Fitting an antibody Fv to a bacterial YcfA-like protein

This site on a bacterial YcfA-like protein mixes acidic side chains, exposed backbone and hydrophobic residues across helices and loops. A binder has to cover the greasy parts while compensating the polar groups for the water they lose.

Target sequence: MTKIDKLIARLLAKPKDLTFDELVAIFKSFGFEVGNKGKTSGSRVEFYSEELDISFYTHKPHPSSIVKSYVIKEVIVFLKEKELL

Starting Fv: VH: DVQLQESGPSLVKPSQTLSLTCSVTGDSLTSKVNSWIRKFPGNRLEYMGYVYGEVVRYYNPSLKSRISITRDTSKNQYYLDLNSVTTEDTATYYCANGLPGYWGQGTLVTVSA VL: DIVLTQSPATLSVTPGNSVSLSCRASQSVSNKLHWYQQKSHESPRLLIKYASTLESGIPSRFRGRGRGTRFRLSINSVETEDFGMYFCQQTSKRPYTFGGGTKLEIK

Here is the predicted structure of the unmutated complex.
């Protein structure tokens, strides 16, 4: 198993300690880019695939770097619904 | 501009593995869906599958475990392996970059004893 | 699987006349329907993406329209270089599928 395969398996286990940097790495491995929605959006983040014309929107976790559990569930649902898992 | 060229054998015997290479020139390989499509005698097209990003793979269920699509980004190439071929796999094989996108010229592969 | 049905199978036209080709989907594909041209001994060429968006470098005499299950490709004032095969493709739902094609030929 590769390092990224282990990270994806970790996501699917719905961990309590997934960092935002780990989430970014996961999305990049699925071909997504990450960007912020302009200066006025604050902590809003878009993970987007121009090629597939799909996006996942979320917010950077604050003050910690730990992704909230409901976001992890939404990410898993999104990836399955888009047939990427 | 993106250009694609298929290469590999034109004749394969039944039960063998058909292996093709797509060579891509241009700078869209890693950000695009990289596909294989085949056209059967009689002009029917079948979308075989793709690779995308680091981990995304898709294979048409009609090909099940016979198909593998892999990529070498350092060579700007991606590959088709189709196992256990029969005469029904005789077709012109195309690689394509983008979905929708640009196709190579195609290569005729005949499966014959 | 989503079936794409193209009609007519063959269309004969005198250069200068206009034509319209049909692609019908067995279920909605939204706007994820694309048109390709393939001339003899050439690779398929993308003409129209997402039902109506003209690909860069394609003459403006080509026009796509439709949404859902009914799509048309129009060619205004057909030129001699336009003869060949035309395919629709859907990318709404896997497996991605193609129509059977329409052959555009000289009358």

Every effect on binding here is a computational judgment of a predicted structure, and neither is measured. Binder residues are marked heavy or light and numbered sequentially along each chain. Each mutant is compared with its parent, the best design so far.

Against the parent, heavy S31K/G53R/E54Q/G98K likely loses heavily on binding. Heavy E54 pairs backbones with target S29, heavy G53 grazes target S29 and G31, and heavy S31 and G98 skim target E51. The mutant has no reliable pose, but long side chains may crowd these small positions.

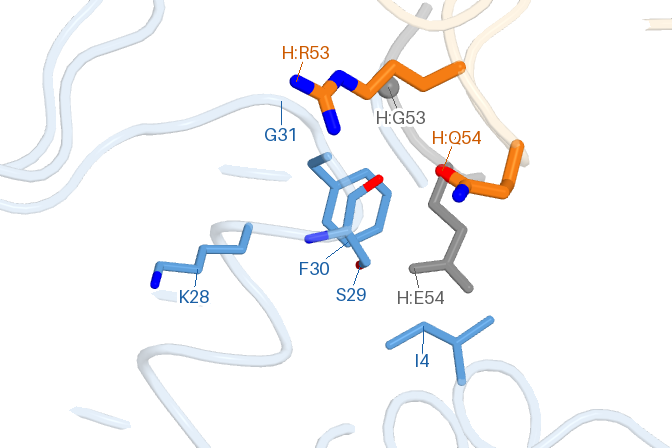
Heavy G53R/E54Q, with old side chains gray and new ones orange, near target I4, S29 and G31 in blue. Dashes in these pictures mark polar contacts in a single prediction; the discussion ignores those that don't recur across predictions.

With heavy S31Y/V33W and light Y50L, the predicted hold on the target loosens sharply. Heavy V33 rests against target E51 and hydrogen-bonds to it through the backbone, while the other two positions only brush it. Tryptophan may be too large here, though no dependable pose confirms this.

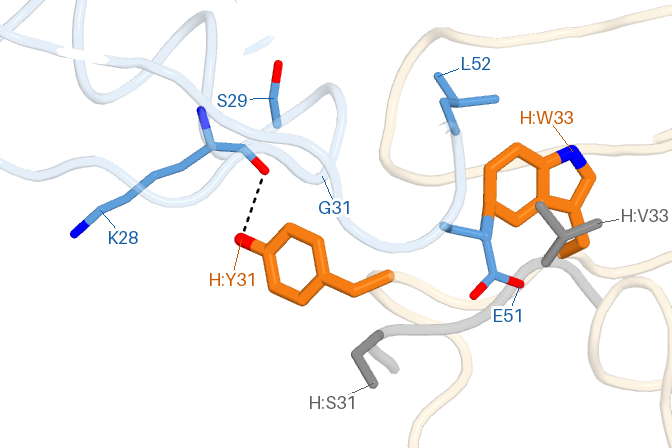
Heavy S31Y/V33W near target G31, E51 and L52.

The computed affinity of heavy Y52R/V55N/V56Y comes out far behind. In the parent, heavy Y52 covers target G31, E51 and L52, heavy V55 meets target I8, S29 and F30, and heavy V56 meets target F30 and L84. The mutant cannot be placed confidently, plausibly because this largely hydrophobic fit is disrupted.

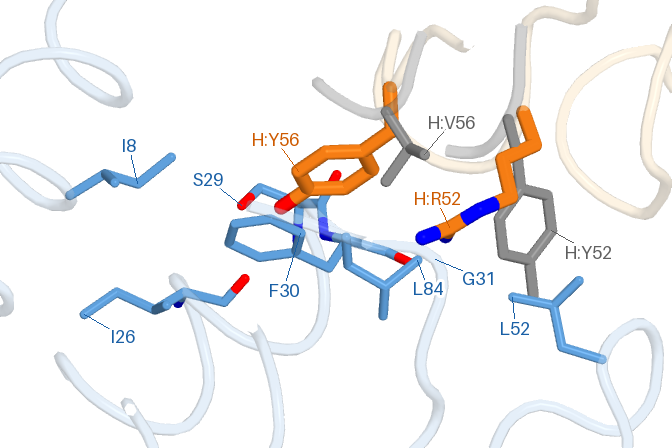
Heavy Y52R/V56Y laid onto the parent's pose, near target F30, L52 and L84.

Should heavy Y52F/E54D/L99I be adopted, the target is expected to be held more weakly. Heavy D54 and I99 preserve the old contacts. Heavy F52 keeps the ring's packing but loses the hydrogen bonds to target S49 and the G31 backbone. The missing hydroxyl is the likeliest cause, although that swap is not isolated.

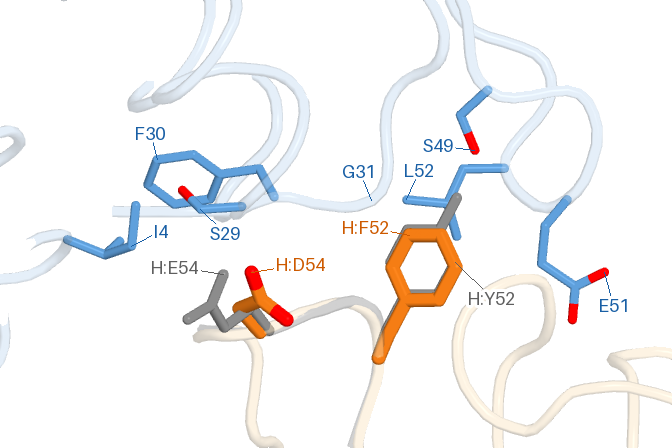
Heavy Y52F/E54D near target S29, G31 and S49.

Heavy V33F/Y52N with light Y50H likely binds far worse than the parent. All three positions border target E51, and no credible pose emerges. Asparagine probably cannot span the surface that heavy Y52 covers, and phenylalanine may overfill the valine's space.

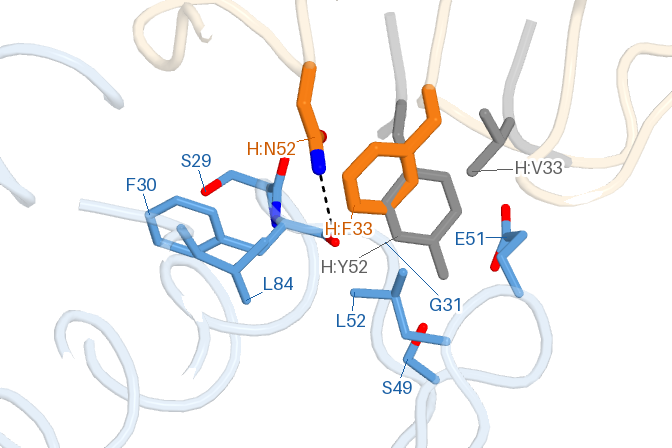
Heavy V33F/Y52N near target S49, E51 and L52.

With heavy V33I/L99K and light R94N/Y96W, the modelled hold tightens. Heavy I33 keeps its contacts with target E51 and, one carbon larger, also reaches target L52. Heavy K99 retains the backbone hydrogen bond to target E51 and brings a complementary charge nearby. Light N94 gives up arginine's salt bridge to target E83 but still touches and hydrogen-bonds to that residue, while light 96 makes no lasting contact before or after. Fuller packing and better-placed charge may both help. All four swaps pass into the new parent.

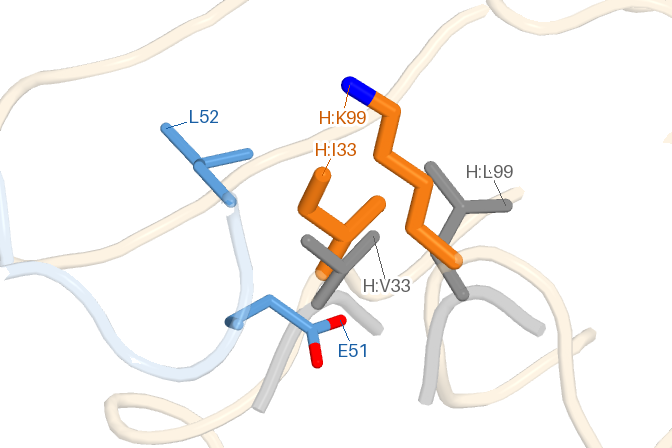
Heavy V33I/L99K near target E51 and L52.

The predicted affinity of heavy N34S with light S30D/K93R comes out ahead. Where light K93 hardly reaches target E83, arginine forms a salt bridge with it and a hydrogen bond to the target E81 backbone. Light N94 loses a hydrogen bond to target E83, though its backbone bonds there. Arginine's broad guanidinium group can serve several acceptors, which plausibly explains the gain. Heavy 34 and light 30 have no stable target contact in either form but could act indirectly. This mutant becomes the parent.

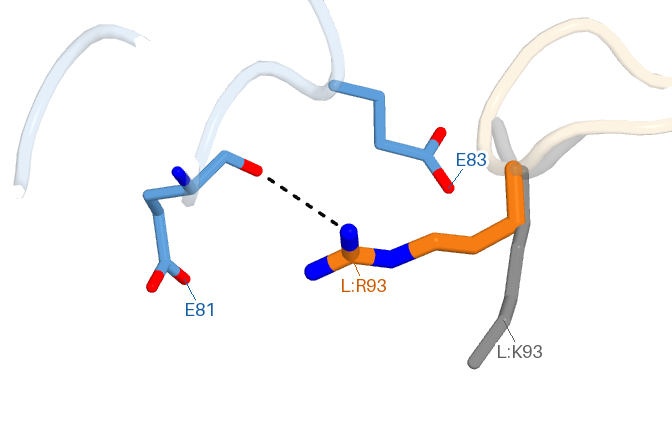
Light K93R near target E81 and E83.

Adopting heavy Y50V/Y52E/V56T is expected to weaken binding greatly. Heavy Y50 only grazes target E83, but the other swaps put an acid where a ring lies on target E51, and a hydroxyl where valine meets target F30 and L84. Both look unfavorable, though the new pose is uncertain.

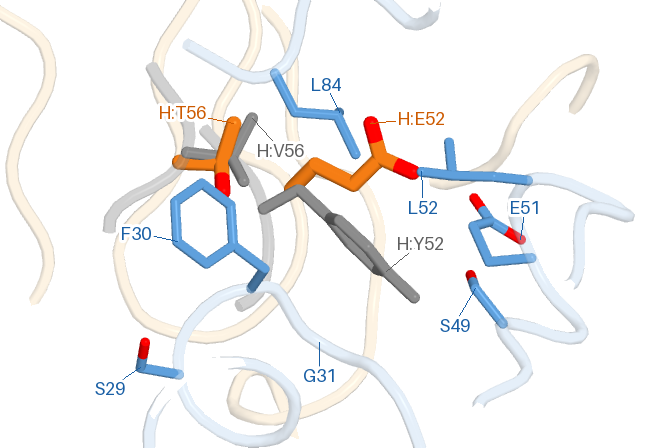
Heavy Y52E/V56T laid onto the parent's pose, near target F30, E51 and L84.

Against the parent, heavy S31D/Y52R/E54R/K99L likely loses by a wide margin. It removes the tyrosine's ring and hydroxyl, replaces the glutamate lying against target I4 and S29, and makes heavy 31 and 99 less complementary in charge to target E51. Without a trustworthy pose, the new contacts are unknown.

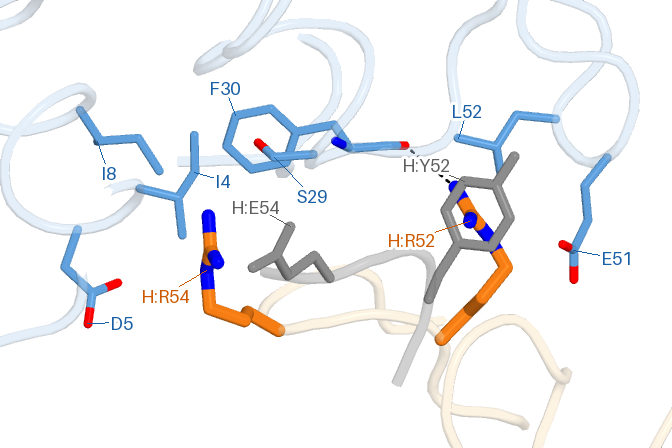
Heavy Y52R/E54R near target I4, S29 and E51.

With heavy E54G and light Y50F/R93H, the computed hold loosens greatly, and no pose is convincing. Glycine has no side chain to lay against target I4 and may slacken the loop. Histidine, shorter and mostly neutral, is unlikely to replace the salt bridge to target E83. Light Y50 has little contact to lose.

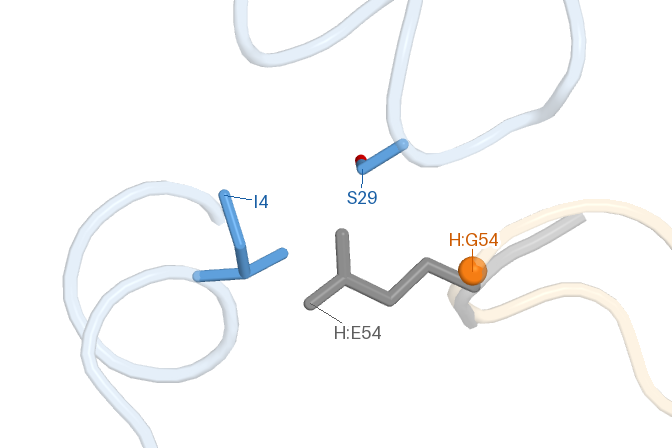
Heavy E54G near target I4 and S29.

The modelled affinity of heavy S31D/Y50R/V56S falls far behind the parent's. Heavy S31 and Y50 are peripheral, whereas heavy V56 sits on target F30 and L84. The mutant's placement is unresolved, but serine would cover that patch poorly, and aspartate may repel target E51.

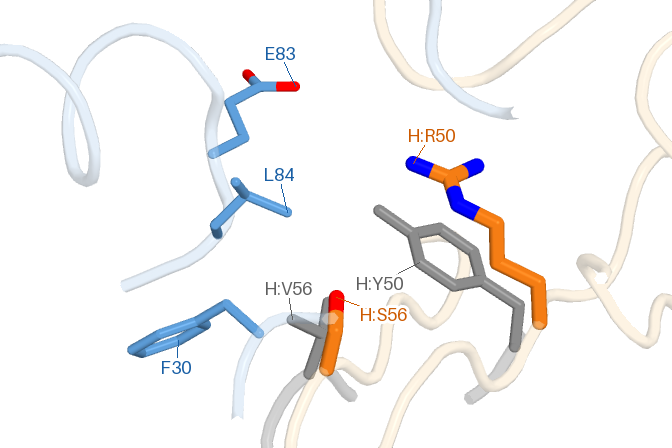
Heavy Y50R/V56S near target F30, E83 and L84.

Should heavy G53D/E54D and light Y50Q/R93W be adopted, the target is predicted to be held far more weakly. No clear pose results. Heavy D53 may crowd target S29 and G31, and tryptophan lacks the charge that light R93 offers target E83.

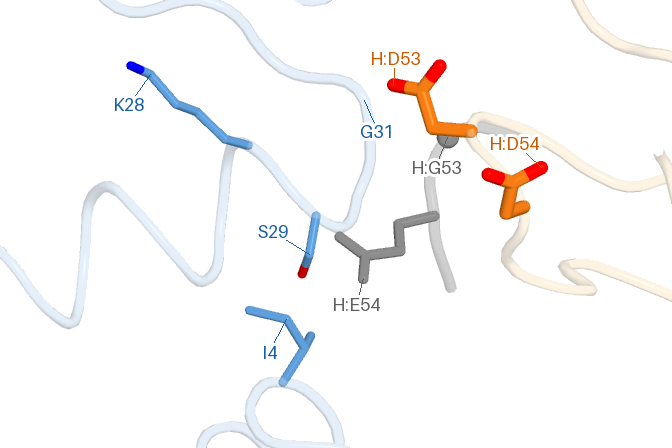
Heavy G53D/E54D laid onto the parent's pose, near target I4, S29 and G31.

Heavy Y52E/G53A/E54M likely loses badly on binding. This stretch of the parent hydrogen-bonds to target S29, G31 and S49, and the mutant finds no reliable fit. Trading the ring for an acid beside target E51 is again a plausible cause, though its neighbors change too.

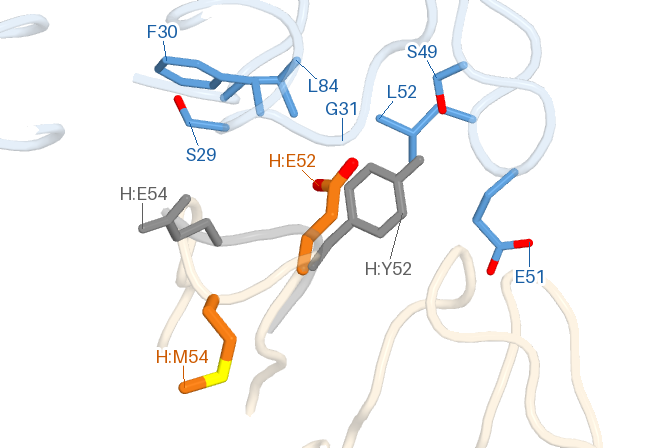
Heavy Y52E/E54M laid onto the parent's pose, near target S29, S49 and E51.

With heavy I33S and light R93Y/N94D, the expected hold is much looser. Serine is probably too small to reproduce isoleucine's packing on target E51 and L52, while the light swaps remove a positive charge and add a negative one beside target E83. The pose is too uncertain to check either idea.

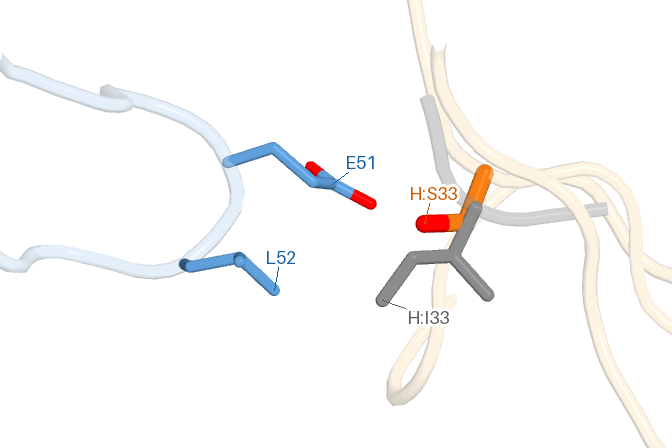
Heavy I33S laid onto the parent's pose, near target E51 and L52.

The computed affinity of heavy G53A/G98F with light R93G comes out far behind. Heavy A53 gains packing on target F30, heavy F98 settles against target E51, and light N94 regains a hydrogen bond to target E83. However, light G93 lets go of target E81 and E83, heavy I33 leaves target L52, and heavy K99 loses its backbone bond to target E51. The added bulk seems to displace useful contacts, compounding the loss of arginine.

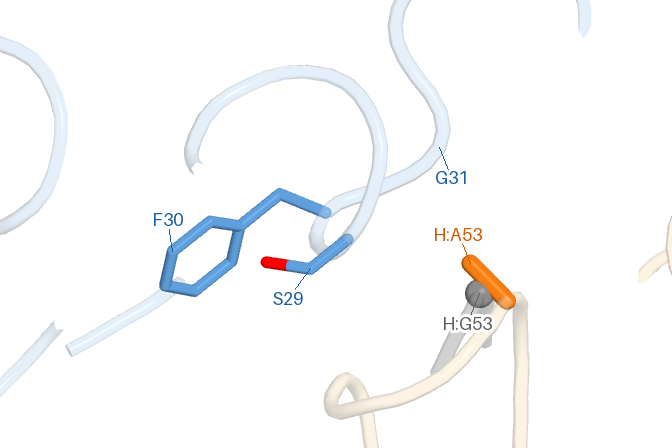
Heavy G53A near target S29, F30 and G31.

Adopting heavy K99A and light D30S/S92Y/N94A is predicted to weaken binding. The alanines keep their backbone hydrogen bonds, but light A94 no longer packs against target E83, and heavy I33 slips off target L52. Light 92 still only skims target E83, and light 30 stays out of steady contact. Thinner packing and the missing lysine charge may account for the decline.

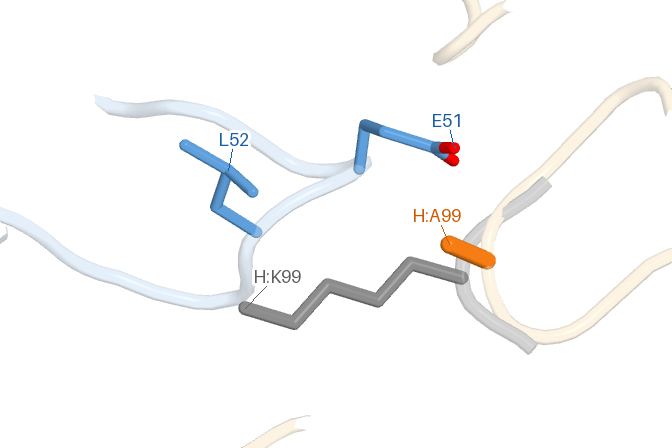
Heavy K99A near target E51 and L52.

The best design overall carries heavy V33I/N34S/L99K and light S30D/K93R/R94N/Y96W. It is predicted to bind far better than the start, with moderate confidence in the modelled interface.

Its sequence: VH: DVQLQESGPSLVKPSQTLSLTCSVTGDSLTSKISSWIRKFPGNRLEYMGYVYGEVVRYYNPSLKSRISITRDTSKNQYYLDLNSVTTEDTATYYCANGKPGYWGQGTLVTVSA VL: DIVLTQSPATLSVTPGNSVSLSCRASQSVDNKLHWYQQKSHESPRLLIKYASTLESGIPSRFRGRGRGTRFRLSINSVETEDFGMYFCQQTSRNPWTFGGGTKLEIK

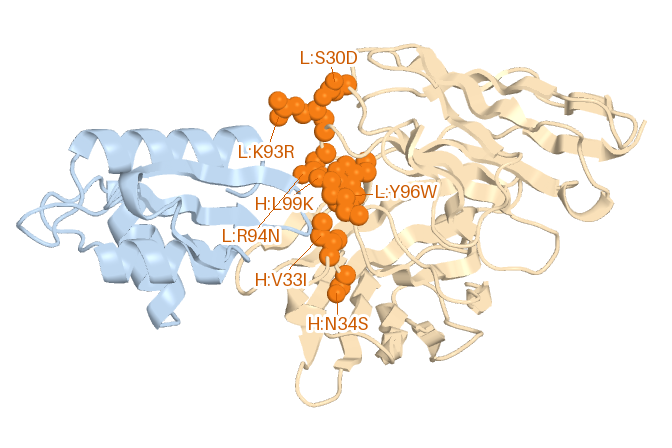
The whole complex, with the target pale blue, the binder pale orange and side chains that differ from the start as orange spheres.

The predictions favor a binder built around tyrosine at heavy 52, its ring on target G31, E51 and L52 and its hydroxyl available to target S49 and the G31 backbone. Beside it, heavy E54 and V55 pair backbones with target S29, and the compact hydrophobic heavy V55 and V56 cover target I8, F30 and L84. Target E51 takes packing from heavy K32 and backbone hydrogen bonds from heavy 33 and 99, where the favored combination is an isoleucine that reaches target L52 and a lysine. At target E81 and E83, it is arginine at light 93 supported by asparagine at light 94.

The predictions disfavor replacing heavy Y52 or light R93, making heavy 55 or 56 polar, putting an aromatic or a very small residue at heavy 33, enlarging heavy G53 or G98, and adding acids beside target E51 or E83. Because every mutant combines several swaps, each of these preferences remains an inference.